The target is dynein light chain roadblock-type 1 from the obscura group of flies.

Target sequence: MLLDAPERPPRSLRYVEDAFDQISKRRNIRDIVILNDLGHPVKSTMGHDDSVQFAGLFQAIRGRLERGMKIIDPTDELLMLRVRTKTNEVLLTPDSKITVIVVQNAQDDFQK

Starting minibinder: SSDESRRVSFLFFVVFNPELAEILADLFFENDGEVEIEVERRSARGGIQRITVRIPPSFFIFYIFIRRRRSS

Backbone model:
Amino acid sequence: MLLDAPERPPRSLRYVEDAFDQISKRRNIRDIVILNDLGHPVKSTMGHDDSVQFAGLFQAIRGRLERGMKIIDPTDELLMLRVRTKTNEVLLTPDSKITVIVVQNAQDDFQK
Amino acid sequence: SSDESRRVSFLFFVVFNPELAEILADLFFENDGEVEIEVERRSARGGIQRITVRIPPSFFIFYIFIRRRRSS
């Protein structure tokens, strides 16, 4: 019996912590923002105001892309969105009850 | 073949969706560079597929110019 073991966080919070920990192990990560099912940041490496702005922007891109994909093929389901600029790469992955947004350096695994 | 046709249709949808184009243009000017979109999707017919679309910078410059005239 482990009397000193910390209490488990709520199941939804532990799922977020596990995702955050797994992503944080990757090189070239600049920032991570994890959103709940309402699109609100619940864990982030950014400041609060930046997290809210970032979440709003990429959720808007996702929403319009999802609507467009459904018009072309109603059976389409978005698995991952990557928006790449010359300096940054932003990945958005819906994952059940959360949405994971990762900002990483635009090096180059997708380069020729 | 049919994968190429779907890529072309997706490209046209991205380029000619005015609300999406507006958001992407803001990203382009804030980041001073090209914008490339990659989408991984699952469909009943094709399973998991990945589509990458590169949008020329000139499109964003032209689109922003047009948008400003309409909003003024």

Every structure and binding change here is predicted by computation, not measured.

What is the verdict on E19->G with V39->P, compared with the template (the best binder so far, initially the starting one)?

Detrimental, by prediction, and the mutant cannot be placed reliably on the target. Binder E19, in helix 2, forms a salt bridge with target R64 that glycine cannot make. Binder V39 lies in strand 1, which pairs with a target strand, and proline may distort that pairing. Either substitution could be responsible.

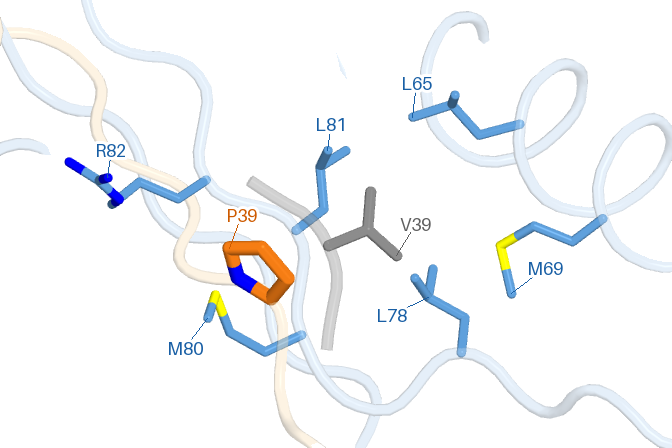
V39->P laid onto the template's pose near target L65, M80 and L81, with the old side chain gray, the new one orange and target residues blue. Throughout, dashed lines are the polar contacts of just the one model drawn; the text counts only contacts that most of the models share.

How do N31->Q, E34->H, S43->H and R50->L together change binding?

They erode predicted binding and leave the pose uncertain. In the binder's loops, N31 rests against target T85, while E34 and S43 only graze the target. Binder R50, in strand 2, makes no lasting contact. These sparse contacts do not explain the loss.

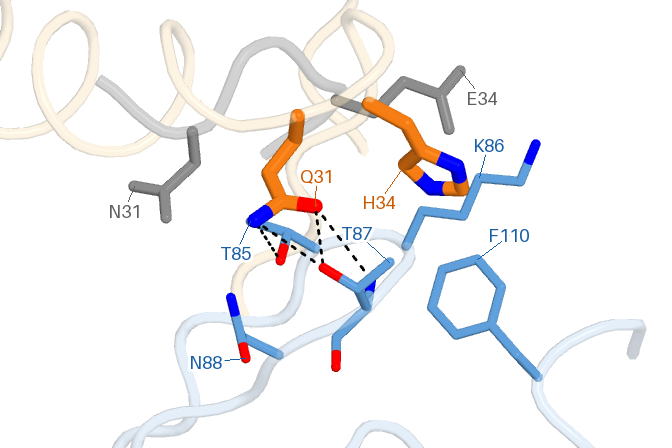
N31->Q and E34->H near target T85, K86 and T87.

How should the mutant with I37->E and A44->L rank against the template?

Below it, the model predicts, with no dependable pose. Binder I37, in strand 1, lies near target L81, where a charge may be unwelcome. Binder A44, in a loop, touches target T75 and hydrogen-bonds to it through the backbone. The two effects cannot be separated.

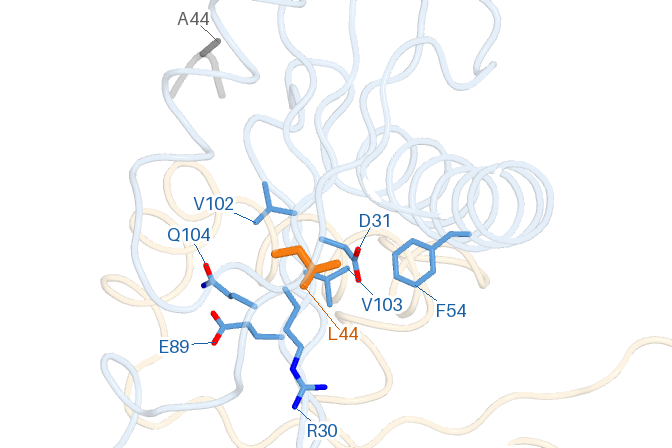
A44->L laid onto the template's pose, with target R30, F54 and V103 drawn.

Does combining F10->M, I23->F, E40->H and S43->T undermine what the template does well?

Yes, predicted binding suffers, and no trustworthy pose emerges. In the template, binder F10 in helix 1 meets target L65, binder I23 meets target L57, A60 and I61, and binder E40 pairs with target L79 and M80. Reshaping these together, along with peripheral S43, may spoil the fit, but none can be singled out.

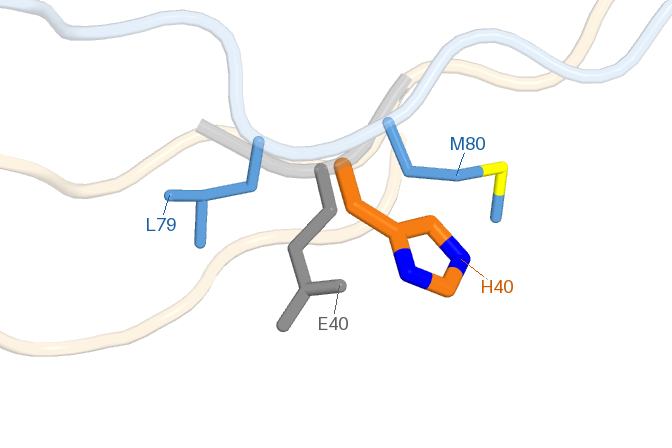
E40->H beside target L79 and M80.

Does binding get worse or better with I48->K?

Most likely neither, according to the prediction. Binder position 48, in strand 2, leans on target L79 with either side chain, presumably because lysine's carbon chain can stand in for isoleucine. The template keeps I48.

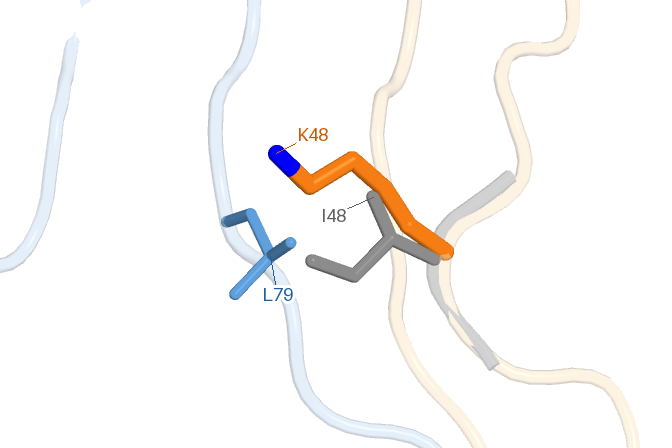
I48->K beside target L79.

With R7->Y and D32->N, is binding tightened or loosened?

Tightened, by the look of the model, and this mutant becomes the template. Binder R7, in helix 1, has no persistent contact, whereas tyrosine lies against target M69 and I72 and hydrogen-bonds to target D76. A ring with a hydroxyl suits this greasy patch with a polar rim. The binder's loop residue 32 merely loses a faint touch with target K86, so tyrosine is the likelier cause, though it is not tested alone. Nearby, binder F10 gains target G68 and I72, while binder F13 loses G68.

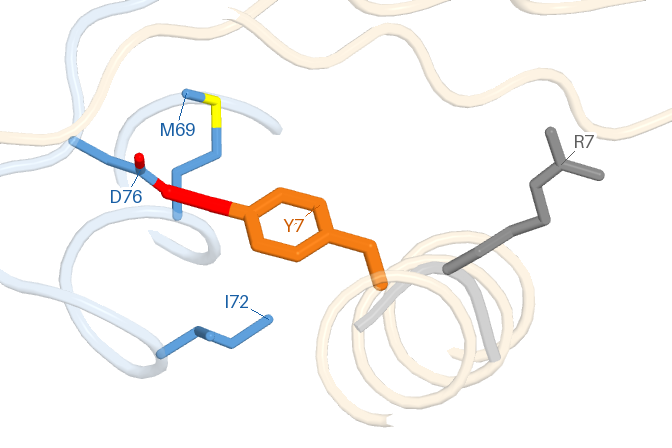
R7->Y among target M69, I72 and D76.

What is the verdict on F10->L, L11->I, E40->V and A44->E together?

Beneficial, by prediction, and all four enter the template. Binder F10 touches target G68 and I72, while leucine sits against L65, G68 and M69, perhaps fitting this helix face more closely. Binder position 11 still only brushes target L65. Binder V40 keeps the backbone bonds to target L79 and M80, and binder E44 the bond to target T75. Binder V14 also gains contact with target I61. The credit belongs to the group.

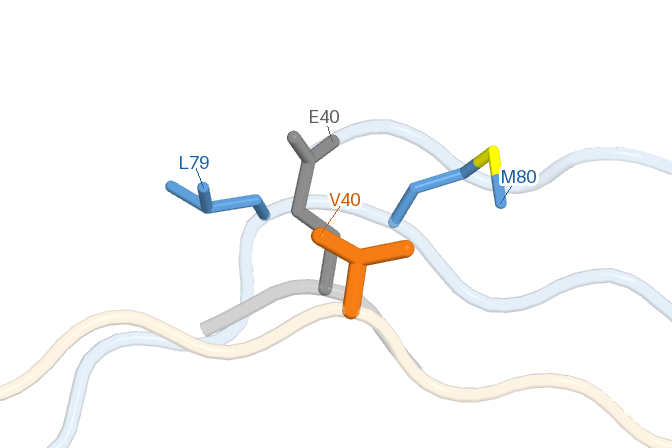
E40->V beside target L79 and M80.

Briefly, how does I23->E change binding?

It leaves predicted binding about as it is. Both side chains reach from binder helix 2 to target L57, suggesting a spot exposed enough to tolerate a charge. The template keeps I23.

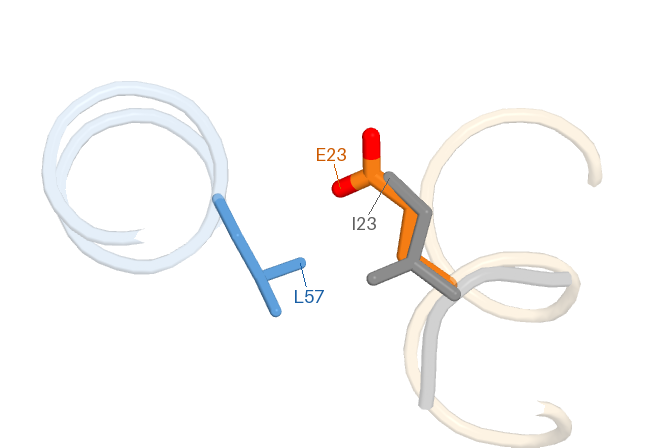
I23->E beside target L57.

Where does the mutant with N31->S and I37->D rank?

Far below the template in predicted binding, and its placement is unreliable. Binder N31 hydrogen-bonds to target T87 and N88, which the shorter serine may not reach. Aspartate is a poor strand former and would put a charge near target L81 and V83. This second setback with an acid at binder position 37 is suggestive, though both involve another substitution.

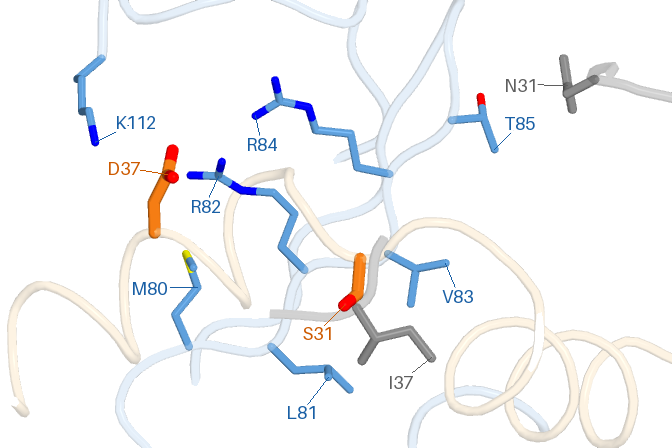
N31->S and I37->D laid onto the template's pose, with target L81, V83 and T85 drawn.

Does R42->M undermine the template?

No, it is predicted to keep pace, and R42 stays. Methionine gives up the salt bridge from binder strand 1 to target E77, yet retains the backbone bond to E77 and the contact with target L79. The charge therefore seems dispensable here.

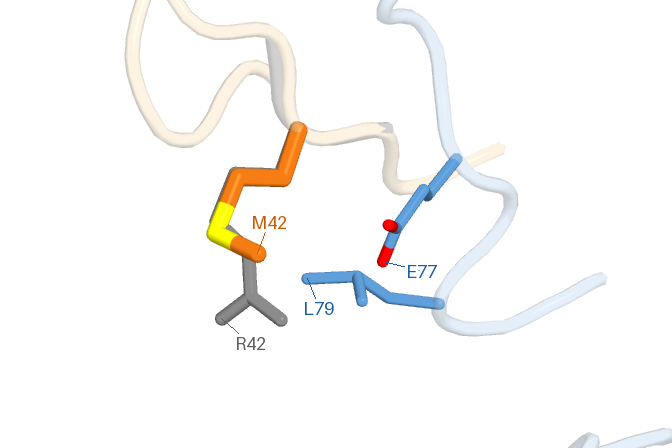
R42->M beside target E77 and L79.

Is binding worse or better with V35->P and R41->E?

Most likely far worse, says the model, which cannot settle on a pose. Binder R41 forms salt bridges with target D73 and D76, so glutamate would be expected to turn attraction into repulsion. Binder V35 only skims target V83, R84 and T85, but proline there could disturb strand 1. Either or both may be at fault.

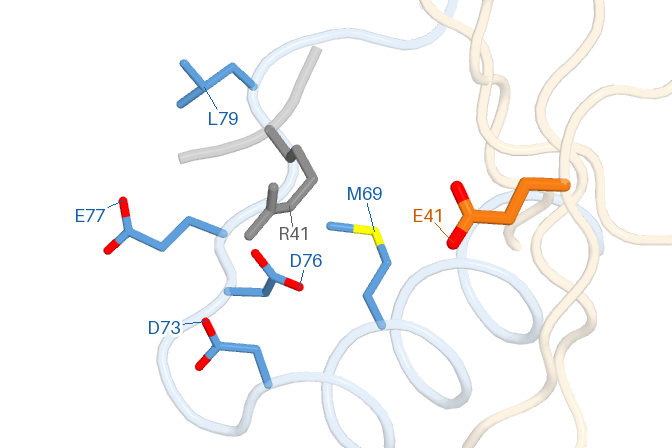
R41->E laid onto the template's pose near target M69, D73 and D76.

Do N32->S and V40->E tighten or loosen binding?

Seemingly neither, in the prediction, so the template stands. Binder position 32 has little contact either way. Back at binder position 40, glutamate makes the same backbone bonds and contacts with target L79 and M80 as valine. This hints that valine is not the main source of the earlier gain.

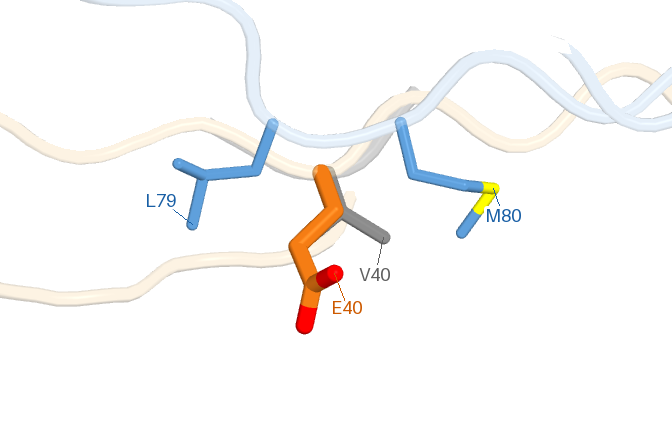
V40->E beside target L79 and M80.

What is the verdict on L27->R?

Beneficial, the model predicts, and this mutant is the new template. Binder L27, in helix 2, has no consistent contact in the preceding template. Arginine forms a salt bridge with target D50 and lies along target F54, plausibly because its long stem can cover the ring while its charged tip reaches the acid. Binder I23 also gains target Q53 and F54, and binder F13 gains target R64, although a few contacts lapse, including binder N31's bond to target T87.

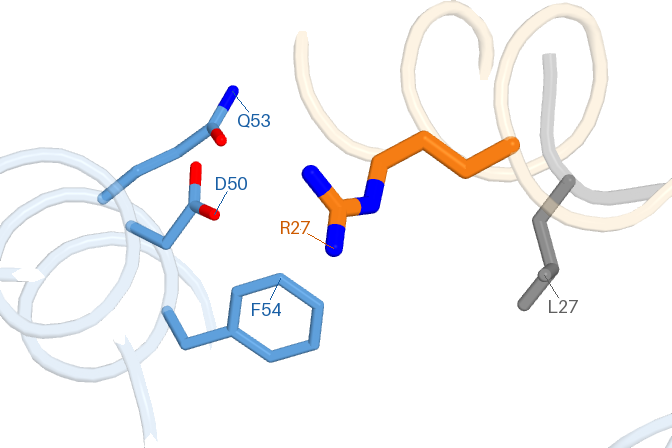
L27->R near target D50, Q53 and F54, with the old binder laid onto the new pose.

In short, what do N17->S and I37->V do to binding?

They erode it, by prediction. Binder N17, in the loop before helix 2, barely reaches the target, while serine hydrogen-bonds to target R64. However, valine at binder position 37 lacks isoleucine's firm contact with target V83. Binder F13 also loses target R64, and binder I23 loses target Q53 and F54. The new bond apparently does not make up for these losses.

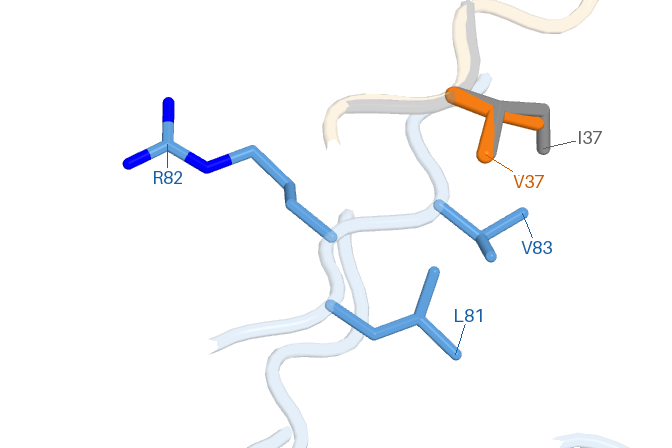
I37->V near target L81, R82 and V83.

How does the mutant with V14->I, N17->A, E36->L and R42->K rank?

Below the template, as modelled. Binder I14 adds contact with target I61, but A17 makes no stable contact. In binder strand 1, L36 and K42 keep their backbone bonds but lose the salt bridges to target R84 and E77, respectively. Since R42->M is tolerated, the R84 bridge is the more suspect of the two. Binder F13 and I23 also shed the same contacts as before, so the cause remains open.

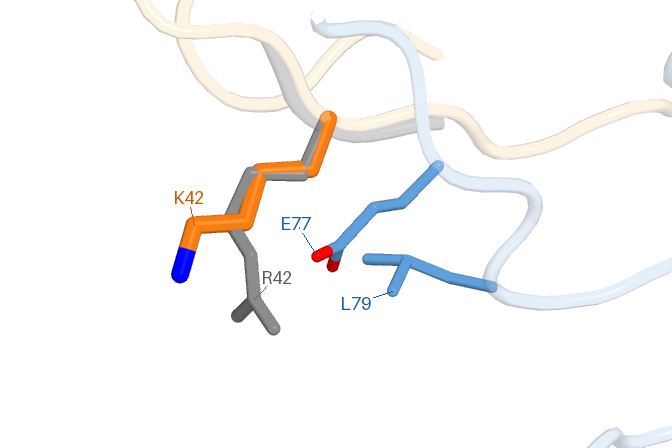
R42->K beside target E77 and L79.

Do Y7->F, I37->L, R41->L and R42->E undermine the template?

Yes, severely in the prediction, and no credible pose remains. Binder F7 lacks the hydroxyl that bonds to target D76, and binder L41 cannot form a salt bridge with that same acid. Binder E42 would face the like charge of target E77, while leucine at 37 may fit target V83 differently. Neglecting this acidic patch is a plausible cause, though no substitution is isolated.

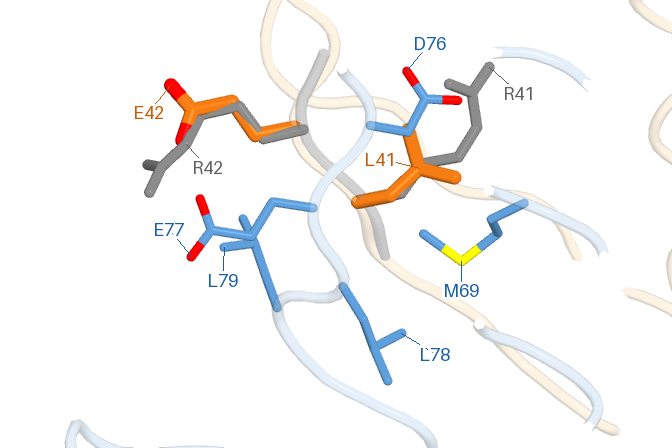
R41->L and R42->E near target M69, D76 and E77.

Does binding get worse or better with N17->S and S71->A?

Worse, most likely, going by the model. This time binder S17 only grazes target R64, and binder position 71, in helix 3, stays clear of the target. Binder F13 and I23 again lose their contacts with target R64, Q53 and F54. Every mutant replacing N17 shares this pattern, so the asparagine may help position the binder's helices, though it is never changed alone.

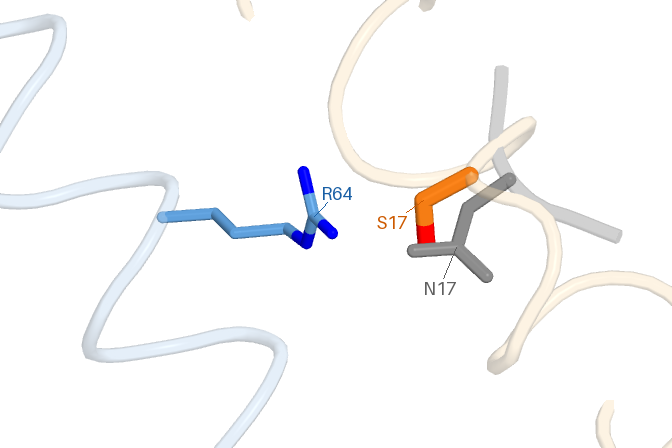
N17->S near target R64, with the old binder laid onto the new pose.

The best design overall carries R7->Y, F10->L, L11->I, L27->R, D32->N, E40->V and A44->E. It has a confidently modelled interface and is predicted to bind far better than the starting binder.

Final sequence: SSDESRYVSLIFFVVFNPELAEILADRFFENNGEVEIEVVRRSERGGIQRITVRIPPSFFIFYIFIRRRRSS

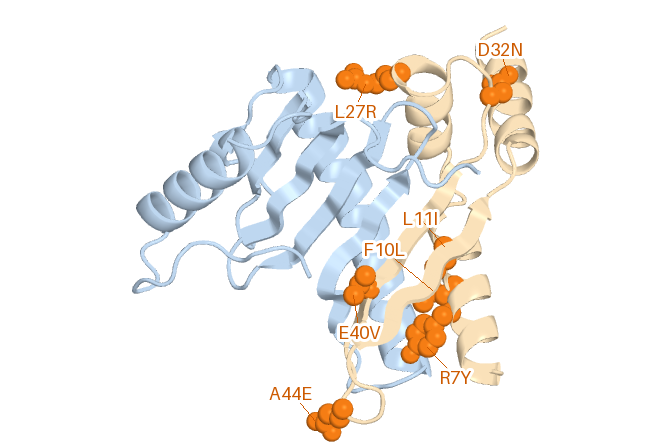
The final complex, with the target pale blue, the binder pale orange and side chains that differ from the start as orange spheres.

What does this target want from a binder?

The predictions favor an unbroken strand, with binder positions 36, 38, 40 and 42 pairing through their backbones along target E77 to R84. Acids at binder 36 and 38 complement target R84 and R82, isoleucine at 37 covers target V83, and arginine at 41 meets target D76. Against the target's helical face, they favor tyrosine at binder 7, nonpolar side chains at 10, 13, 14, 20 and 28, and arginine at 27 for target D50 and F54. Binder positions 23, 40, 42 and 48 accept both charged and nonpolar residues in the cases tried.

On the evidence of combined substitutions, the predictions disfavor proline in the pairing strand, acids at binder 37 or facing the target's acidic patch, and replacing binder N17 or N31.